# A nanobody against UPF0102 protein GBA63_10065

The target was the UPF0102 protein GBA63_10065 from Rubrobacteraceae, or possibly one domain of it.

Target sequence: MPGPPPELRRGLGLNNRPSGKRGERLARRFLEERGYTVVDQNYRTRHGELDLVASKDGTLVVVEVKLRRGTGFGDPLEAITLRKQRTIRAITEEYLLEKSPTFHTLRFDAIGILARSDGVRISHVTDAF

Starting nanobody: QVQLQESGGGLVQPGGSLRLSCAASGTISGLKFMGWYRQAPGKERELVASIDLLDRTYYAESVEGRFTISRDNVKNTLYLQMNSLKPEDTAMYYCRDKLYGSWGQGTQVTVSS

Predicted complex (target, then binder):
């Protein structure tokens, strides 16, 4: 006999939606609502990736997005290690060489998203590193 | 890792010229994304000029036509040629590595009769 219909075996995450993609969509919307233009996302190299690249008023902003699921209260943003910071800067150099975007100032931000059953909290730290 | 040292500031009369230098040392692979900033007393620090790895330049409107940014990657030195100086150009001038965030210690430029 056939087991349950195949559609019943599809997980609730059938969109293969790891929370990372949802976090990036939330962060993108958050930035766009605040006047940023997202010019790139998920820029990948063999050494890693940049989550979001945004622009506002001549500032090019590389944004690291951190999504956590809540187990209590607290700041949704966690520290970015010095090693990760160096990696992001190195990937950013590759990005600038490849894309040659126009900008006056370069900034590195972090967006932390704490996802809880009753909603999300978003923190945006400019010049995070 | 990257250390930046500005020099070449001083006191000049209106209409005069100065050339600022920024020597870079430490672990650096060239002066790829550099800028000059200035800060007048009680004001926020502002970008004056920048240069990228493709030699594309940007100048703040207040200095366009009077200032010229350049670099010498053999000497690891960034320059700012400042002509037709005005009293409102009086400020502490800083160079910055825009990619790695390093700042120099600054050099004072005072334009006064």
């Amino acid at each position: 006999m056939p087991g349950p219909p195949p559609e019943l075996r599809r997980g609730l995450g059938l969109n293969n939606r790891p929370s990372g993609k949802r976090g990036e969509r939330l962060a993108r919307r958050f930035l766009e609502e605040r006047g940023y233009t997202v010019v790139d996302q998920n820029y990948r190299t063999r050494h890693g990736e940049l989550d979001l690249v945004a622009s506002k008023d001549g500032t090019l902003v590389v944004v690291e997005v951190k999504l956590r699921r809540g187990t209590g209260f607290g700041d949704p943003l966690e520290a970015i290690t010095l090693r990760k910071q160096r990696t992001i800067r190195a990937i950013t150099e590759e990005y600038l060489l490849e894309k040659s975007p126009t900008f006056h100032t370069l900034r590195f931000d972090a967006i932390g998203i704490l996802a809880r059953s009753d909603g999300v909290r978003i923190s945006h730290v400019t010049d995070a590193f | 890792q990257v250390q930046l040292q500005e020099s070449g500031g001083g006191l000049v009369q209106p209409g005069g010229s100065l050339r600022l230098s920024c020597a870079a040392s430490g672990t650096i692979s060239g002066l790829k994304f550099m800028g000059w900033y200035r800060q007048a007393p009680g004001k926020e620090r502002e970008l004056v000029a920048s240069i990228d790895l493709l030699d594309r330049t940007y100048y703040a409107e207040s200095v366009e036509g009077r200032f010229t940014i350049s670099r010498d990657n053999v000497k690891n030195t960034l320059y700012l040629q400042m002509n037709s100086l005005k009293p409102e150009d009086t400020a502490m001038y800083y160079c910055r590595d825009k990619l790695y965030g390093s700042w120099g210690q600054g050099t004072q430029v005072t334009v006064s009769s």

The site ran from a helix (Arg89, Thr92, Glu93, Leu96, Leu97) through a loop (Ser100 to His104) into a strand (Thr105, Leu106, Phe108), with Asp127 nearby. Numbering is sequential along each chain and follows no antibody scheme.

All structures and effects on binding here are a prediction model's informed guesses, and none was measured. Each mutant was built on the best design so far, called the template, and compared with it.

## The helix and loop contacts

The first mutant changed serine 29 to valine in CDR1 and tyrosine 100 to asparagine in CDR3. Ser29 had grazed target Glu93, while Tyr100 had lain against target Arg89 and hydrogen-bonded to Glu93. The mutant ranked far lower. The model could not place it reliably, leaving the cause unclear.

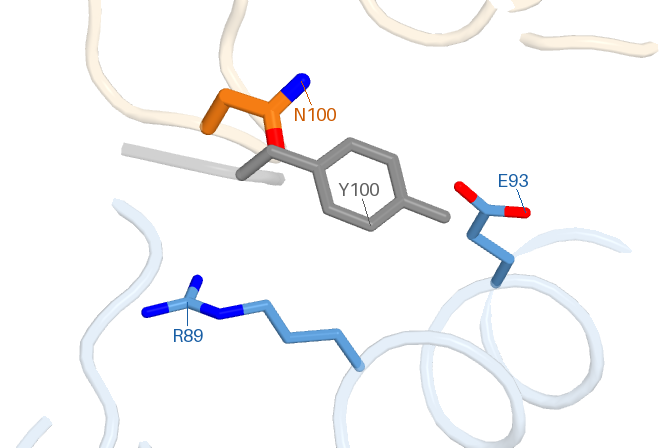
Binder tyrosine 100 to asparagine near target Arg89 and Glu93, with the old side chain gray, the new one orange and target residues blue. Throughout, dashed lines are the polar contacts of just the one model drawn; some don't hold up in repeat predictions, and the text doesn't count them.

In CDR2, leucine 54 to valine was paired with arginine 56 to histidine. Leu54 had only brushed target Ser100, whereas Arg56 had hydrogen-bonded to the backbone of target Ser100 and Pro101. By the model, this mutant was less likely to bind, and its position on the target was uncertain.

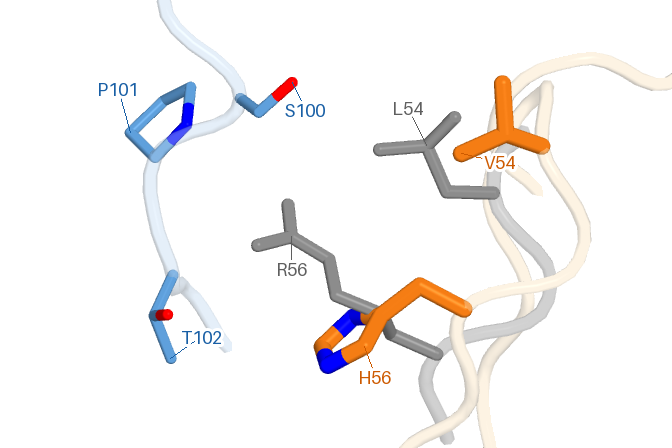
Binder arginine 56 to histidine and leucine 54 to valine, near target Ser100, Pro101 and Thr102.

Arginine 56 to histidine was then tried alone, at those same backbone contacts. It was expected to hurt, and again gave no dependable pose. This change could therefore explain the preceding drop by itself, perhaps because histidine lacks arginine's reach and multiple hydrogen-bond donors.

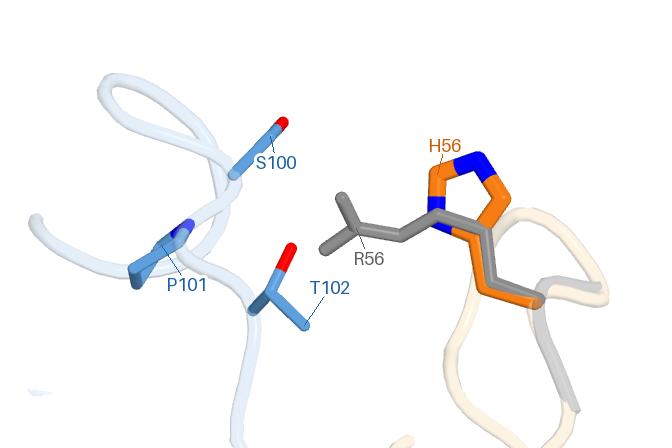
Binder arginine 56 to histidine, laid onto the template's pose, near target Ser100, Pro101 and Thr102.

Next came tyrosine 58 to glycine in CDR2, with tyrosine 100 to arginine. Tyr58 had rested on target His104, and Tyr100 on target Arg89. The pair ranked far lower, without a trustworthy pose. Losing the ring at 58 or bringing a positive charge near Arg89 might have been responsible.

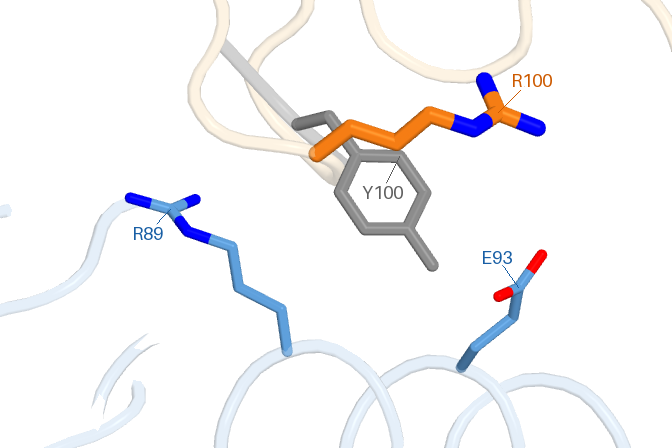
Binder tyrosine 100 to arginine, near target Arg89 and Glu93.

## The hydrophobic patch and its edges

Phenylalanine 33 to tryptophan altered a CDR1 residue that had packed against target Leu96 and Phe103. The model judged this mutant far more likely to bind, and it became the template. Trp33 kept both contacts and added target Glu93 and Leu97, while binder Arg56 gained a hydrogen bond to target Thr102. The larger ring probably covered more of the greasy surface where helix met loop.

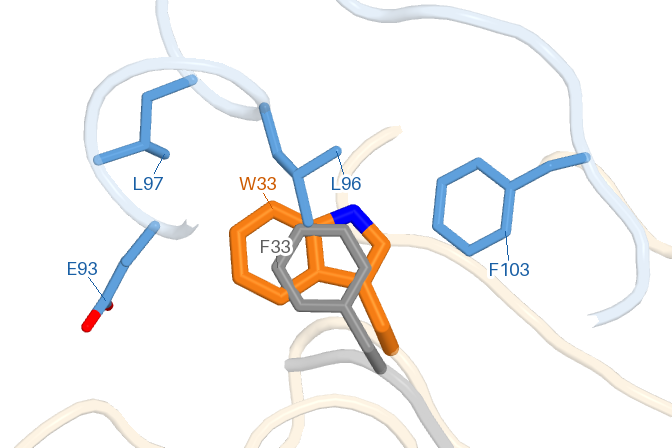
Binder phenylalanine 33 to tryptophan, with target Glu93, Leu96, Leu97 and Phe103.

Tyrosine 58 to glutamate was combined with leucine 99 to methionine in CDR3. Tyr58 had covered target His104. Leu99 had contacted target Arg89, Thr92, Glu93 and Leu106, with a backbone hydrogen bond to Arg89. Together the changes were expected to hurt badly. Met99 kept those contacts, but Glu58 left His104 and only skimmed target Thr102, and nearby hydrogen bonds shifted. The lost ring was the likelier cause, though it was not isolated.

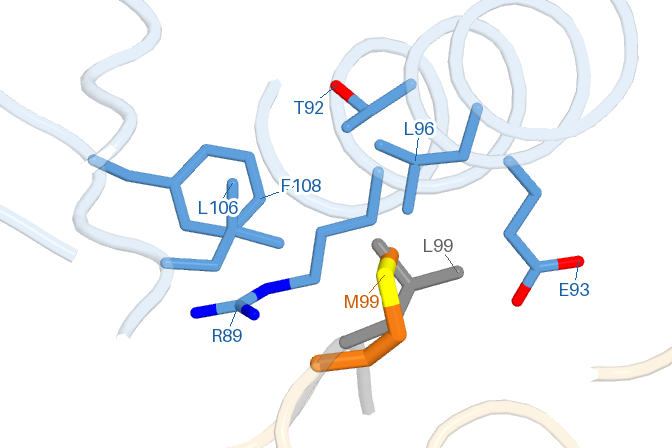
Binder leucine 99 to methionine, among target Arg89, Thr92, Glu93, Leu96, Leu106 and Phe108.

Another mutant carried serine 29 to asparagine and arginine 56 to valine. In this template, Ser29 had hydrogen-bonded to target Glu93, and Arg56 to target Ser100, Pro101 and Thr102. It ranked lower. Asn29 preserved its bond, but Val56 made no lasting contact, again suggesting that position 56 needed a long hydrogen-bond donor.

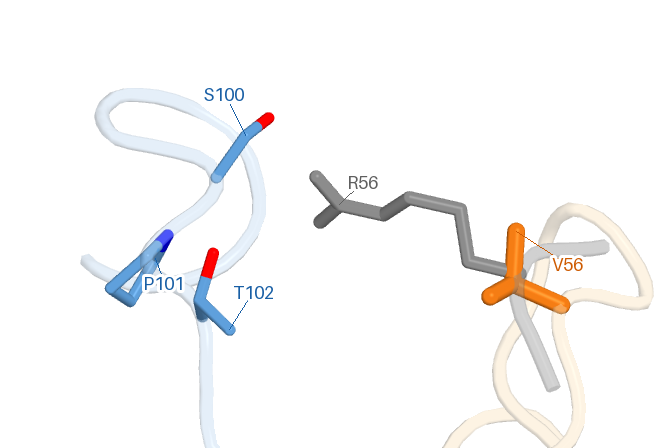
Binder arginine 56 to valine, beside target Ser100, Pro101 and Thr102.

## CDR2 and the target loop

Aspartate 52 to glutamine and leucine 53 to histidine in CDR2 came with lysine 98 to leucine in CDR3. Asp52 had lacked a stable contact, Leu53 had grazed target Leu97, and Lys98 had bonded to the backbone of target His104. This mutant was more likely to bind, by the model, and replaced the template.

Gln52 packed against target Phe103 and hydrogen-bonded to its backbone, His53 settled on Leu97, and Leu98 lightly met the target strand. Binder Tyr37 and Leu47, both in the framework, engaged target Thr105, and binder Ser50 bonded to the His104 backbone. Arg56 lost two bonds. Broader contact along the loop and strand plausibly outweighed the losses, but no single change could be credited.

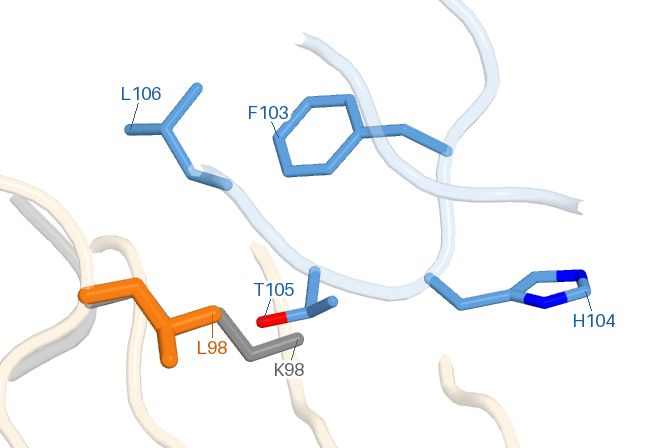
Binder lysine 98 to leucine, near target Phe103, His104, Thr105 and Leu106.

Threonine 57 to isoleucine altered a CDR2 residue with no regular target partner. The rank was essentially unchanged, and the template stayed. Ile57 found no partner either, which presumably explained the indifference.

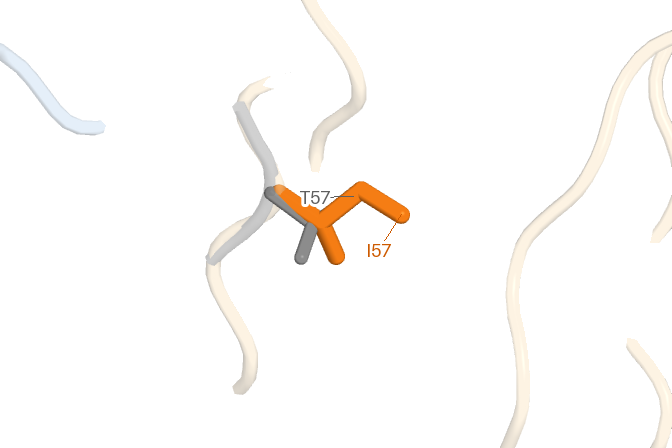
Binder threonine 57 to isoleucine, with no target residue close enough to draw.

One mutant combined glutamine 52 to tryptophan, arginine 56 to glutamine and tyrosine 58 to arginine. The old residues had touched target Phe103, Pro101 and His104, respectively. It ranked far lower. Trp52 still packed on Phe103 but lost the backbone bond, Gln56 disengaged, and Arg58 traded His104 packing for a bond to the Phe103 backbone. Binder Trp33 also lost target Glu93 and Phe103, so the changes may have disturbed the wider fit.

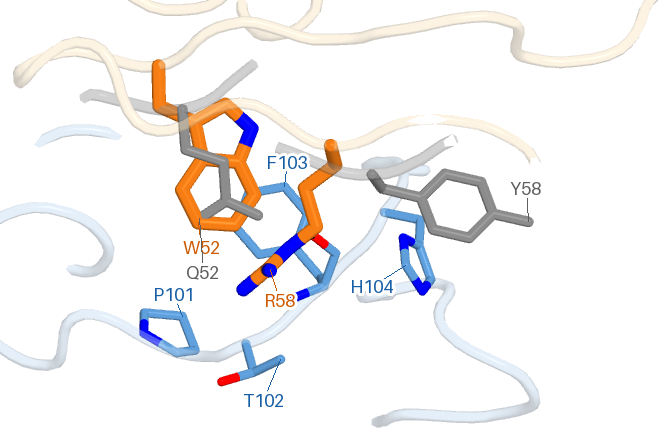
Binder glutamine 52 to tryptophan and tyrosine 58 to arginine, along target Pro101, Thr102, Phe103 and His104.

Leucine 54 to tryptophan enlarged a residue that had no persistent contact in this template. It was expected neither to help nor to hurt, and was not kept. Trp54 also stayed clear of the target, so its bulk apparently went unused.

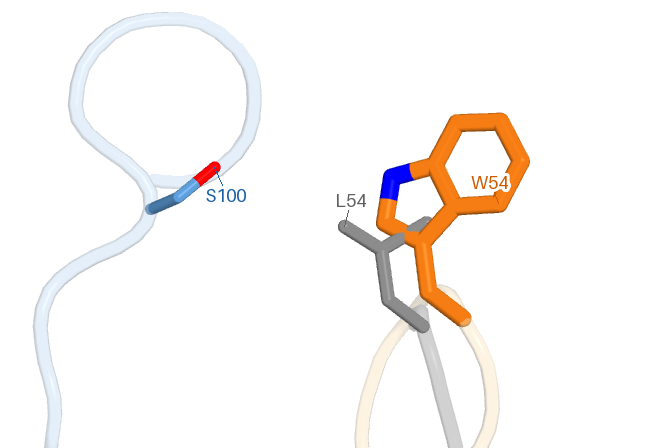
Binder leucine 54 to tryptophan, near target Ser100.

Leucine 54 to asparagine was then paired with tyrosine 100 to histidine. Leu54 had been free of the target, while Tyr100 had contacted target Arg89 and Glu93. The mutant ranked higher and became the template. Asn54 only brushed target Ser100, and His100 only brushed Arg89, so direct contacts did not explain the gain. It may have come from their neighbours: binder His53 now packed on and bonded to Ser100, and Gln52 took over Arg56's bond to the target Pro101 backbone. Tyr100's bond to Glu93 was evidently dispensable here.

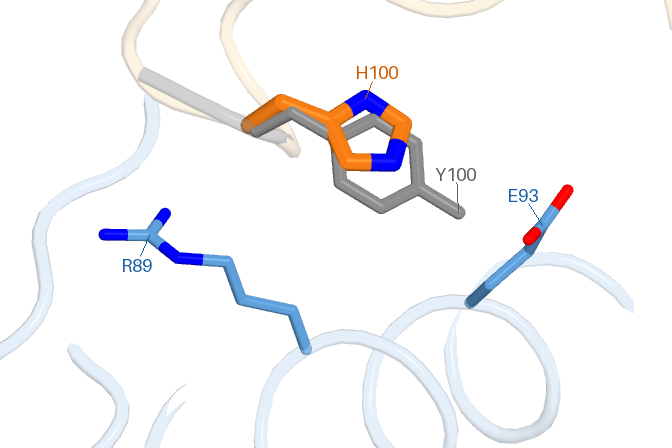
Binder tyrosine 100 to histidine, near target Arg89 and Glu93.

## The helix face and the strand

Tryptophan 33 to leucine was made together with leucine 98 to glutamine. Trp33 had spanned target Glu93, Leu96, Leu97 and Phe103, and Leu98 had skimmed the target's loop and strand. By the model, the mutant was much less likely to bind. Gln98 bonded to target Thr105 and Leu106, and binder Arg96 formed a salt bridge with target Asp127. However, Leu33 hardly reached the patch, and binder Gln52 and His53 lost bonds to the loop. The new polar contacts apparently could not make up for those losses.

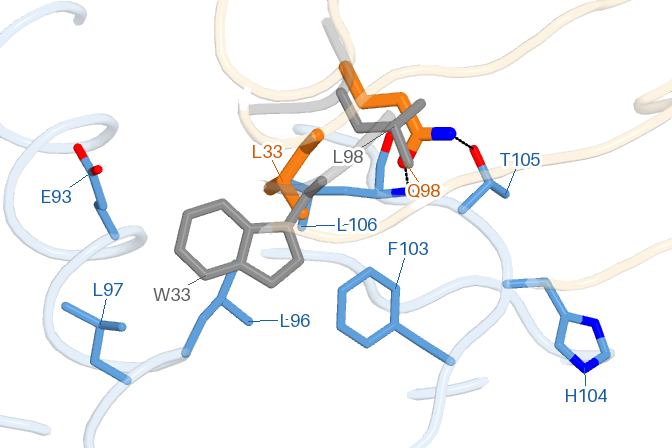
Binder leucine 98 to glutamine and tryptophan 33 to leucine, with target Glu93, Leu96, Leu97 and Phe103 to Leu106.

Tyrosine 58 to leucine accompanied leucine 99 to isoleucine. Tyr58 had leaned on target His104, and Leu99 on target Arg89, Thr92 and Glu93. The rank fell sharply. Leu58 still met His104, and Ile99 kept the backbone bond to Arg89 while shifting its packing toward target Leu96 and Leu106. Binder Leu47 lost target Thr105. These modest differences did not readily explain so large a drop, though side-chain shape may have mattered.

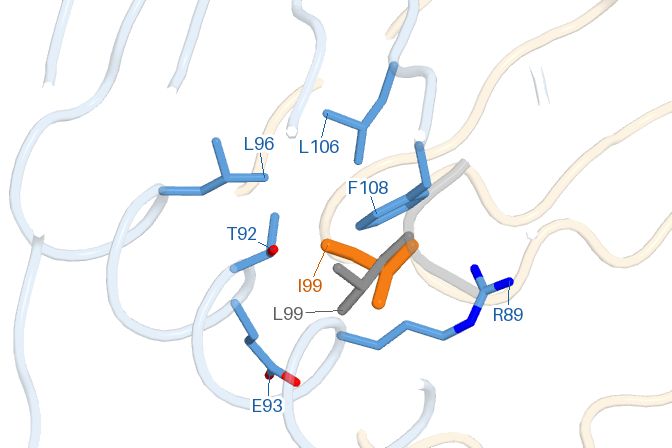
Binder leucine 99 to isoleucine, among target Arg89, Thr92, Glu93, Leu96, Leu106 and Phe108.

Tryptophan 33 to valine and leucine 99 to asparagine replaced two residues that had packed along the target helix. The pair was expected to hurt greatly. Val33 reached only target Phe103, and Asn99 kept only the backbone bond to target Arg89. Binder Lys32 lost its salt bridge to target Glu93, and His53 lost target Ser100. The smaller and more polar replacements probably left the helix poorly covered.

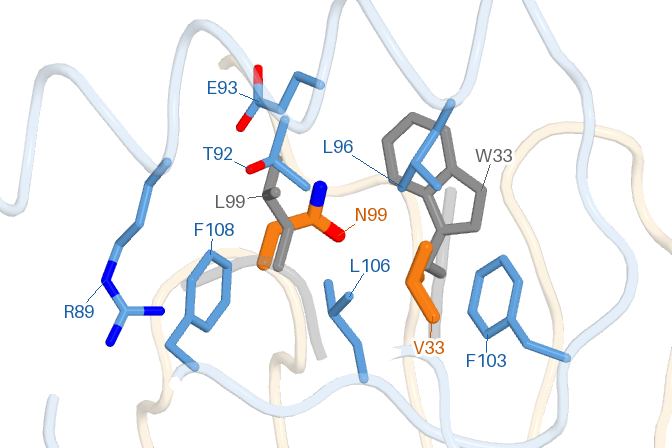
Binder leucine 99 to asparagine and tryptophan 33 to valine, with target Arg89, Thr92, Glu93, Leu96, Phe103, Leu106 and Phe108.

## The whole interface

The best design carried Trp33, Gln52, His53, Asn54, Leu98 and His100. It ranked far higher than the starting nanobody, and its interface was predicted with confidence.

Final nanobody: QVQLQESGGGLVQPGGSLRLSCAASGTISGLKWMGWYRQAPGKERELVASIQHNDRTYYAESVEGRFTISRDNVKNTLYLQMNSLKPEDTAMYYCRDLLHGSWGQGTQVTVSS

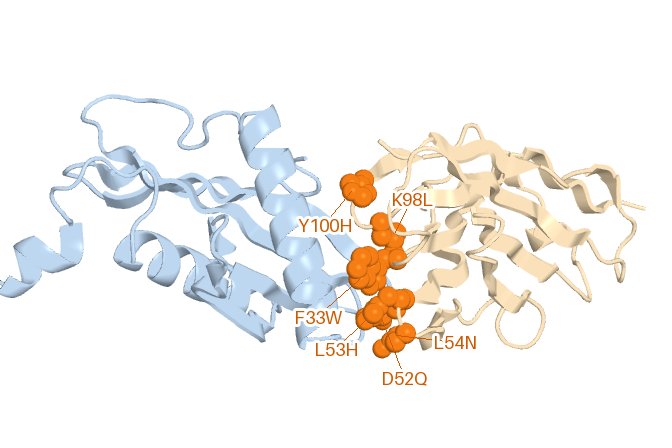
The final complex, with the target pale blue, the binder pale orange and side chains that differ from the start as orange spheres.

## What the target wanted

The predictions most clearly favored a large aromatic residue at binder position 33, where tryptophan covered target Glu93, Leu96, Leu97 and Phe103. Further along the helix, they favored binder Leu99 against target Arg89, Thr92 and Glu93, with binder Lys32 supplying a salt bridge to Glu93.

On the target loop, they favored polar side chains that could also pack: binder Gln52 at Pro101 and Phe103, His53 at Ser100, and Arg56 at Thr102. Binder Tyr58 covered target His104, while binder Tyr37, Leu47 and Ser50 supported the His104 and Thr105 stretch.

The predictions argued against shrinking binder position 33 or shortening Arg56. Every mutant that replaced Tyr58 or Leu99 also ranked far lower, although neither was changed alone. Extra hydrophobic bulk at binder positions 54 and 57 brought no predicted benefit.